Engineer: The target is the cation tolerance protein CutA from Idiomarina: MTTPIRMVYTTTDDGEVADRLAKTMIERRLAACVKIVPKVSSYYRWEDKVQCDSEYWLVIKTHHWQVANLKQFISEQHNYDSPEFIVTEIVDGLESYLDWVEVQTKP

The starting nanobody, numbered sequentially, is: EVQLVESGGGLVQPGGSLRLSCAASGRTSGINTMGWFRQAPGKGRELVASIDKDGRDTYYPDSVEGRFTISRDNAKRMVYLQMNSLRAEDTAVYYCAANEYPYDGPPEIYWGQGTQVTVSS

Computed backbone of the complex, before any changes:
């Protein structure tokens, strides 16, 4: 059992980019809610060396109807060439909250 | 600017199958998500299947999961809904819908005219 609601995750190293992406996603109804979590430590391998960067983590709630548009938006407007874009299903939640997410992401 | 034309509806017995088709024309390059909605008499429109542009993300509500399958052929600009094991409660007008990328504001949904599906003994 799953709902049509989706969590989407992306990251950026630039707080102004994070804010601009979040505001625009809401304005264009690509998302119902975007949380920005500052100062996350990102460990990864790049050019065969372990890196640690401080980033902003964007936690996005949307409807599956908008996921493809959101993917295009992030790929075009993100400051990274290959940004994180990961989608997970939401299997359950408070009905009123899930309904609210759906309403906010309707055109 | 975008036109959607459904076909394949009709009368079918319970347990039967139908395949709906939706042909998209016009400026379709900005269309990312497509799907099928249905509306039974006296009810609102209900999403029954959706599919993203590359065919990887699909959604079905519990009422149709396992019985309905959406598929997409981007080269032909077609979306299909295979409906198996049909039940009387599947009787409705079925609409194809397309969700356009929002360049300057909220996205625009395009709707077809609808095709009737009737499941009756």
């Amino acid at each position: 059992m799953t709902t049509p609601i989706r969590m989407v995750y992306t990251t950026t190293d630039d707080g102004e980019v994070a804010d601009r992406l979040a505001k625009t996603m809401i304005e264009r109804r690509l998302a119902a809610c975007v949380k920005i979590v500052p100062k996350v430590s990102s460990y990864y391998r790049w050019e065969d060396k372990v890196q640690c960067d401080s980033e902003y983590w964007l936690v996005i709630k949307t409807h599956h109807w908008q996921v493809a548009n959101l993917k295009q938006f992030i790929s075009e407007q993100h400051n990274y060439d290959s940004p994180e874009f990961i989608v997970t299903e939401i299997v359950d939640g408070l009905e009123s909250y899930l309904d609210w997410v759906e309403v906010q992401t309707k055109p | 600017e975008v036109q959607l034309v459904e076909s394949g509806g009709g009368l079918v017995q319970p347990g039967g199958s139908l395949r709906l088709s939706c042909a998209a024309s016009g400026r379709t390059s900005g269309i990312n998500t497509m799907g099928w909605f249905r509306q039974a008499p006296g009810k609102g429109r209900e999403l029954v299947a959706s599919i993203d542009k590359d065919g990887r993300d699909t959604y079905y509500p519990d009422s149709v999961e396992g019985r309905f399958t959406i598929s997409r052929d981007n080269a032909k600009r077609m979306v299909y809904l295979q409906m198996n094991s049909l039940r009387a409660e599947d009787t409705a007008v079925y609409y194809c819908a397309a969700n356009e990328y929002p360049y300057d504001g909220p996205p625009e949904i395009y709707w077809g005219q609808g095709t009737q599906v009737t499941v009756s003994s």

Analyst: Every structure and binding effect here is computed, not measured.

Engineer: The first mutant is N32I+M34Q+P102Y+P106W. Binder N32 hydrogen-bonds to target N69 and Q72, M34 grazes W65, P102 contacts R28, L30 and N69, and P106 rests on R29. Is it predicted to bind worse?

Analyst: Yes, far worse. No reliable pose emerges, and no single change can be blamed.

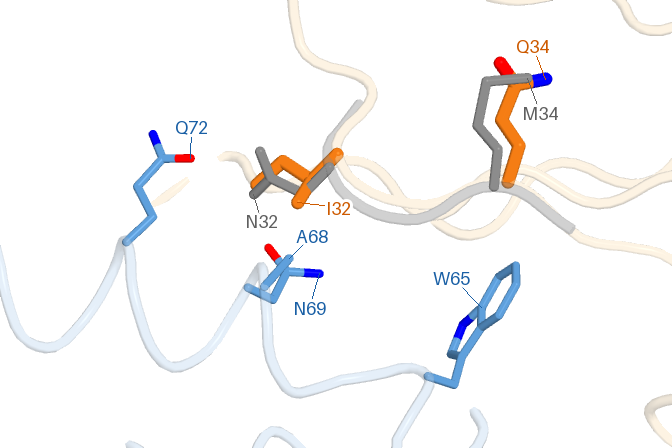
N32I and M34Q near target W65, A68, N69 and Q72, with old side chains gray, new ones orange and the target blue. Only one of the repeated predictions is pictured each time, with dashes for its possible hydrogen bonds; the text counts only contacts that most of the models share.

Engineer: Binder Y101, in CDR3, lies against the target's helical N69, Q72 and F73. Is Y101H likely to reinforce the interaction?

Analyst: No, it likely undermines it severely, leaving no dependable pose. The smaller, more polar histidine probably covers this patch poorly.

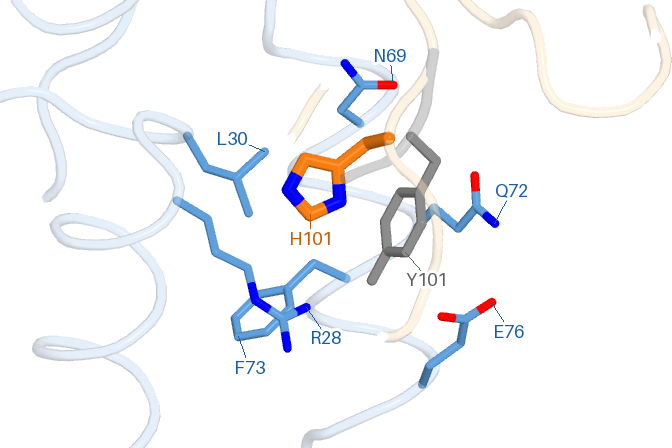
Y101H near target N69, Q72 and F73.

Engineer: In CDR2, Y59 contacts target T3, P4 and H64. How does Y59F affect predicted binding strength?

Analyst: It is essentially unaffected. Phenylalanine keeps P4 and H64, suggesting the hydroxyl is dispensable. The parent stays.

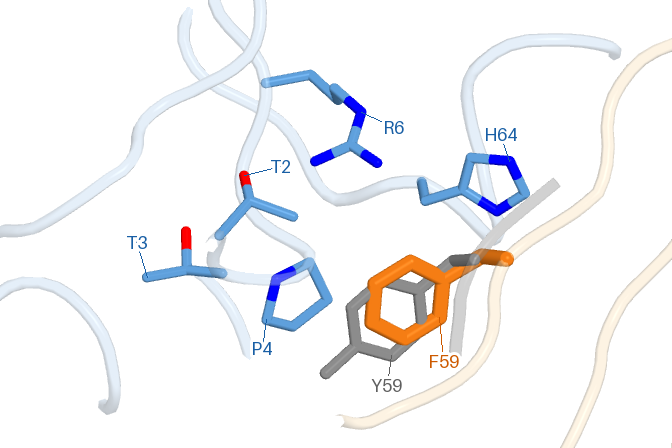
Y59F near target T3, P4 and H64.

Engineer: CDR3's I109 touches target W65 and P107. Is I109V likely to harm binding?

Analyst: No, it is likely beneficial, and this mutant becomes the parent. Valine keeps target P107 but leaves W65, while binder F37 reaches K106, W111 reaches P107, and N99 gains a hydrogen bond to W65. The shorter side chain may let its neighbors settle closer.

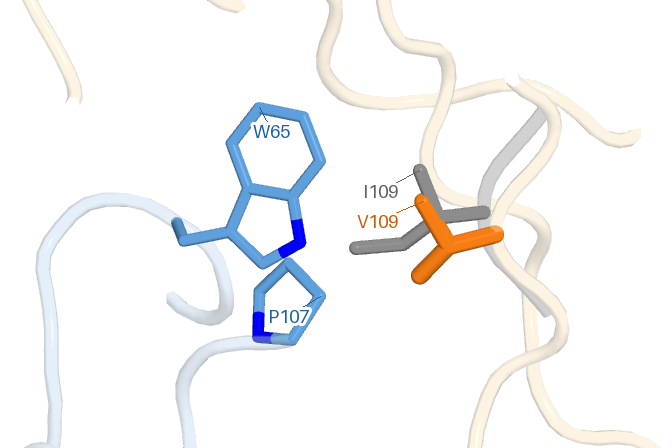
I109V beside target W65 and P107.

Engineer: CDR3's P102 sits against target R28, L30 and N69, with a backbone hydrogen bond to R28. What would you anticipate from P102L?

Analyst: A predicted improvement, so we carry it forward. Leucine only brushes R28, but binder Y101 now hydrogen-bonds to E76, and N99 trades its new W65 bond for N69. Removing proline's constraint may let the loop reseat.

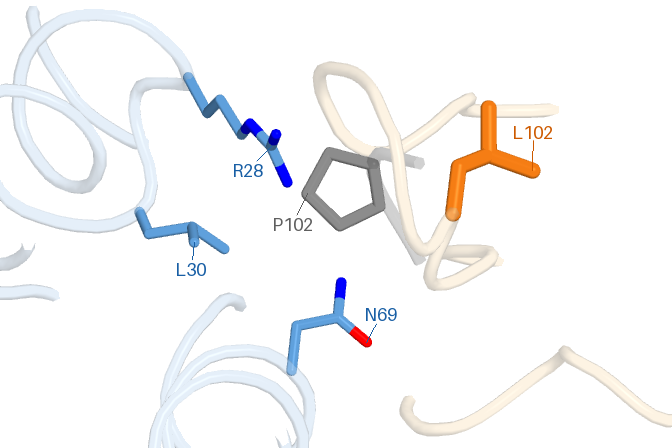
P102L near target R28, L30 and N69.

Engineer: Binder Y59 meets target T3, P4 and H64, Y101 spans N69, Q72, F73 and E76, and E100 and L102 graze N69 and R28 respectively. Is Y59H+E100V+Y101K+L102A expected to hold on as well?

Analyst: No, far less well, with no credible pose. Losing Y101 is a plausible cause, though the other changes may contribute.

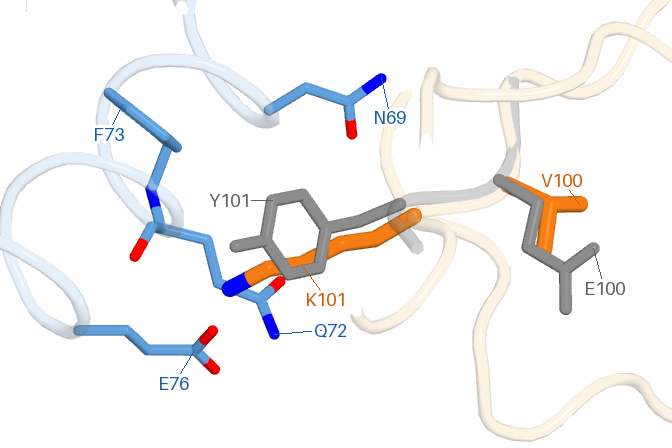
Y101K and E100V overlaid on the earlier pose, near target N69, Q72, F73 and E76.

Engineer: Binder Y59 still touches target T3, P4 and H64. Is Y59F predicted to bind worse than this parent?

Analyst: No, they're comparable, and we keep tyrosine. Phenylalanine retains those contacts and adds T2, so the ring again seems sufficient.

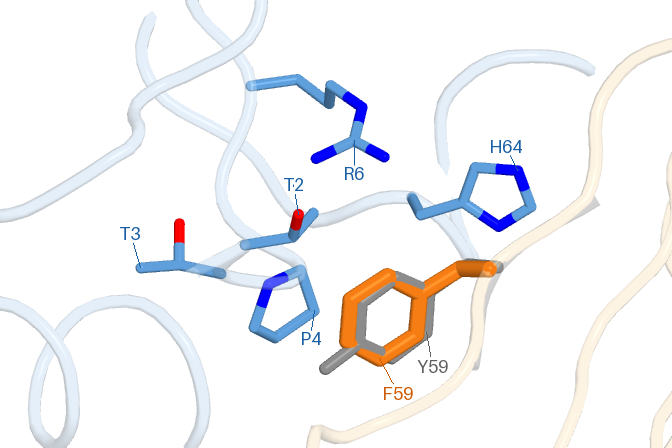
Y59F near target T2, T3, P4 and H64.

Engineer: Binder N32 touches target A68 and hydrogen-bonds to N69 and Q72, while K53 has no stable partner. Y103 touches E76 and bonds to R28 through its backbone, and V109 meets target P107. Is N32L+K53R+Y103P+V109T likely to reinforce binding?

Analyst: No, it likely leaves binding as is, so the parent stands. L32 trades hydrogen bonds for packing against A68 and Q72, P103 keeps the R28 bond, and T109 hydrogen-bonds to W65. Gains and losses may cancel.

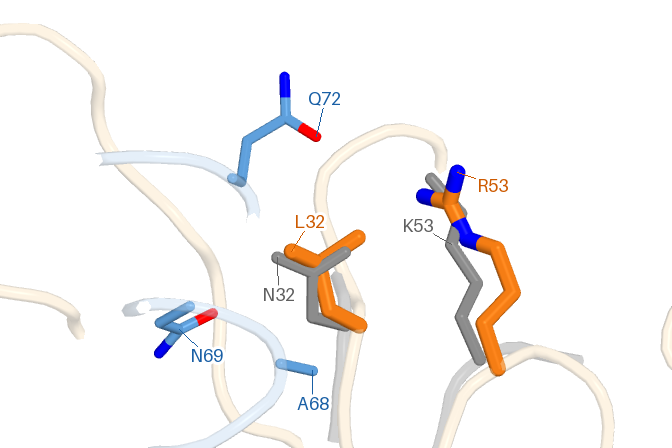
N32L and K53R, with target A68, N69 and Q72.

Engineer: CDR1's T33 rests on target W65 and hydrogen-bonds to its backbone. What is the predicted impact of T33S?

Analyst: Binding strength decreases. Serine keeps the bond but loses the packing, so threonine's methyl probably matters against the tryptophan.

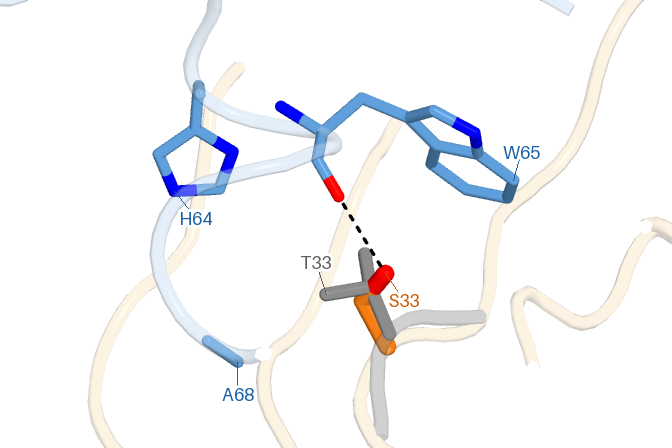
T33S near target H64, W65 and A68.

Engineer: Binder N32 still contacts target A68, N69 and Q72, and Y103 contacts R28 and E76. CDR2's K53 and D54 have no lasting partners. Is N32L+K53R+D54S+Y103P likely to be harmful?

Analyst: No, likely beneficial, and it is the new parent. L32 lies against A68 and Q72, P103 keeps the R28 bond, and binder D57 gains H64, although T33 loses its hydrogen bond. Unlike the similar earlier mutant, this has D54S and retains V109. Either could matter, and S54 makes no steady contact that would explain it.

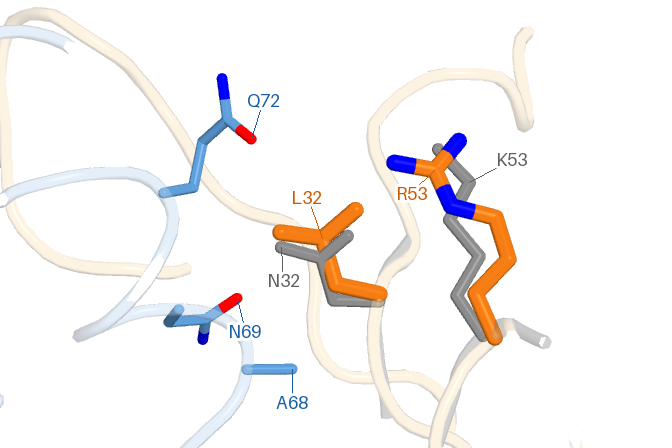
N32L and K53R, with target A68, N69 and Q72.

Engineer: Binder G35 skims target W65 and D104 skims R28. Y59 covers T3, P4 and H64, and Y101 the helix from N69 to E76. What would you anticipate from G35V+Y59R+Y101I+D104N?

Analyst: A steep predicted decline, without a trustworthy pose. Both tyrosine rings go, which could be costly, but the changes can't be separated.

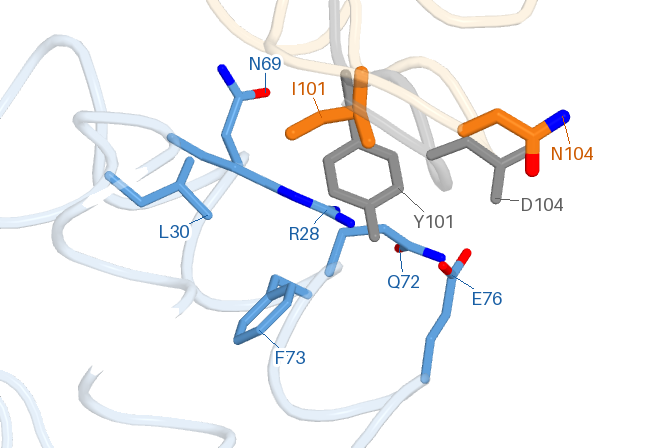
Y101I and D104N overlaid on the earlier pose, near target R28, N69, F73 and E76.

Engineer: Those tyrosines keep their contacts in the parent, where binder D52 has no steady partner and binder P107 touches target L30 and N69. Is D52H+Y59M+Y101R+P107E expected to hold on as well?

Analyst: No, much less well, and no convincing pose forms. This fits a need for Y101, without isolating it.

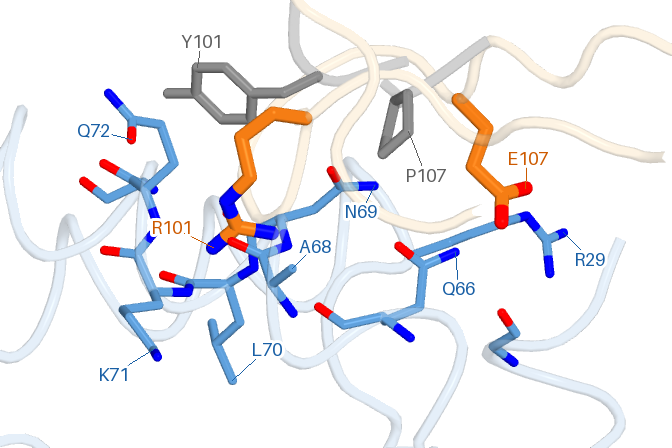
Y101R and P107E overlaid on the earlier pose, near target N69, Q72 and F73.

Engineer: CDR1's S29 makes no consistent target contact. Is S29F predicted to bind worse?

Analyst: Yes, far worse. Phenylalanine finds no partner either, but binder L32 loses A68 and Q72, and D57 loses H64. The bulky ring may reshape CDR1.

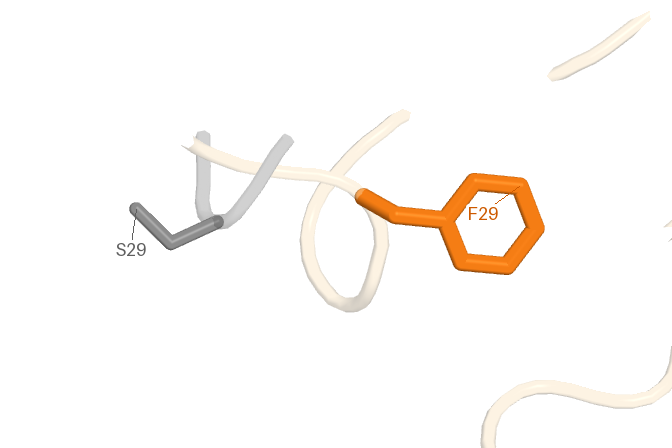
S29F, with the old binder overlaid on the new pose and no target residue close enough to draw.

Engineer: In this parent, V109 touches target W65 and P107. Is V109E likely to reinforce the interaction?

Analyst: No, it is likely unchanged, so valine stays. Glutamate keeps target P107 and hydrogen-bonds to W65, perhaps offsetting lost packing.

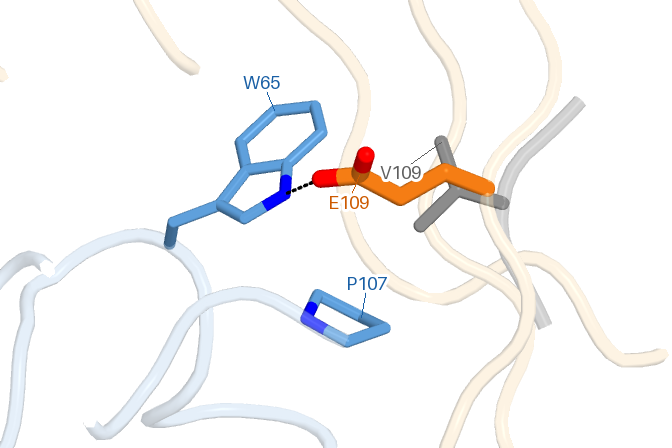
V109E beside target W65 and P107.

Engineer: CDR2's S50 hydrogen-bonds to target H64. What does S50T do to predicted binding strength?

Analyst: Essentially nothing, and serine stays. Threonine preserves the bond and adds W65 packing, apparently without benefit.

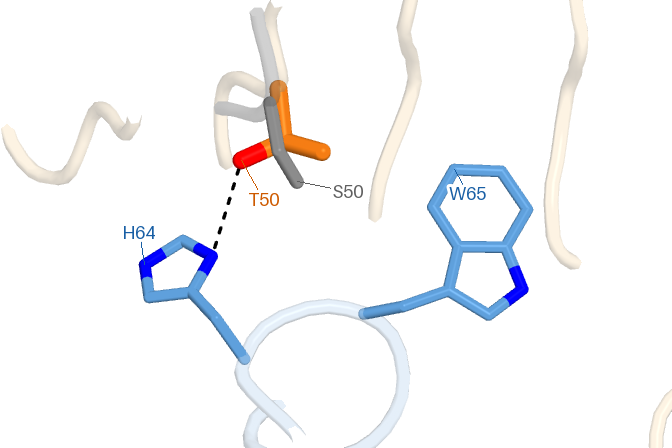
S50T beside target H64 and W65.

Engineer: CDR3's N99 lies against target W65 and hydrogen-bonds to its backbone, Q66 and N69. Is N99P likely to be harmful?

Analyst: Yes, likely very harmful, with no reliable pose. Proline lacks the amide side chain and restricts the backbone, probably dismantling that network.

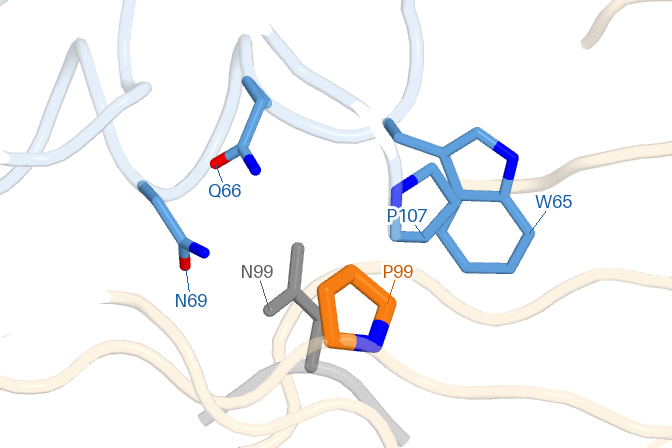
N99P near target W65, Q66 and N69.

Engineer: CDR3's P106 rests against target R28. What would you anticipate from P106D?

Analyst: A predicted decline. Aspartate only grazes E27 and R28, and binder P107 loses L30 and N69. Proline's shape seems more useful here than a charge complementary to arginine.

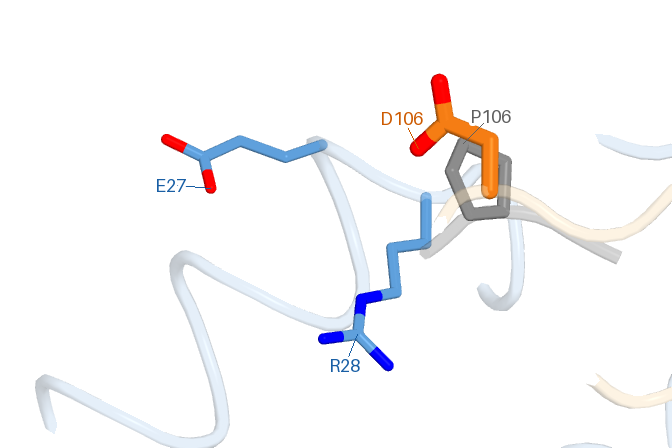
P106D near target E27 and R28.

Engineer: Binder V109 sits against target W65 and P107. Is V109L expected to hold on as well?

Analyst: No, less well. Leucine keeps both contacts and binder L47 gains W65, so the contacts don't explain it. Since isoleucine also trails valine, extra hydrophobic bulk may fit poorly.

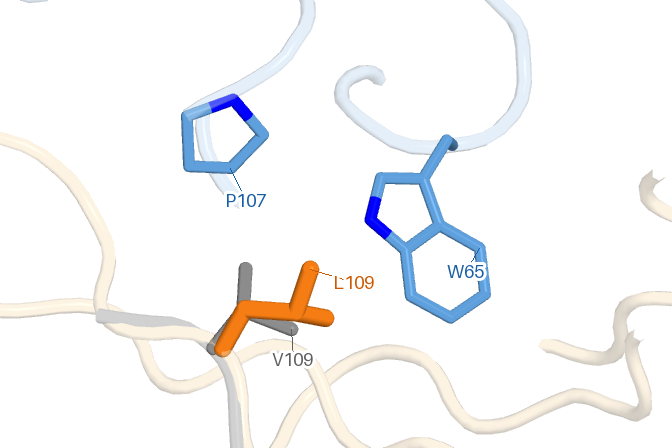
V109L beside target W65 and P107.

Engineer: Which design is best overall?

Analyst: The one carrying N32L+K53R+D54S+P102L+Y103P+I109V, predicted to bind far better than the start, with a confidently modelled interface: EVQLVESGGGLVQPGGSLRLSCAASGRTSGILTMGWFRQAPGKGRELVASIDRSGRDTYYPDSVEGRFTISRDNAKRMVYLQMNSLRAEDTAVYYCAANEYLPDGPPEVYWGQGTQVTVSS

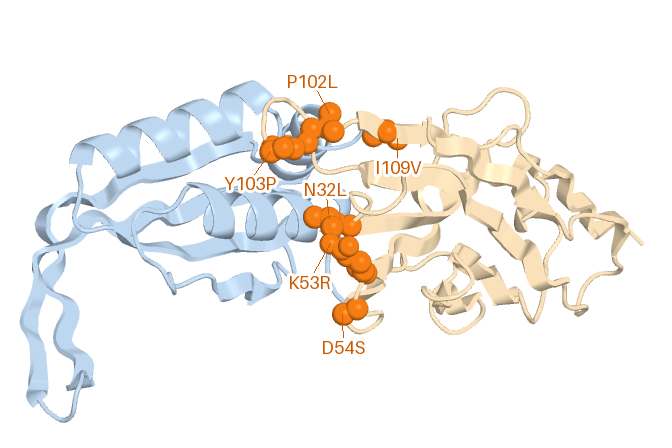
The final complex, with the target pale blue, the binder pale orange and changed side chains as orange spheres.

Engineer: What does this target want from a binder?

Analyst: The predictions favor surrounding target W65 with binder T33, F37, A97, N99 and V109. They favor threonine's methyl at 33, asparagine's hydrogen bonding at 99, and valine over larger hydrophobes at 109, where glutamate is tolerated. Nearby, target H64 takes a small hydroxyl side chain at 50 and either tyrosine or phenylalanine at 59.

Along the helix from N69 to E76, they favor tyrosine at binder 101, as every mutant replacing it fares far worse. In the same loop, leucine beats proline at 102, while prolines at 106 and 107 cover target R28, L30 and N69. L32 and P103 are supported only in combination. The predictions argue against losing Y101, placing proline at 99 or aspartate at 106, and putting a bulky ring at 29, even though that position has no steady target contact.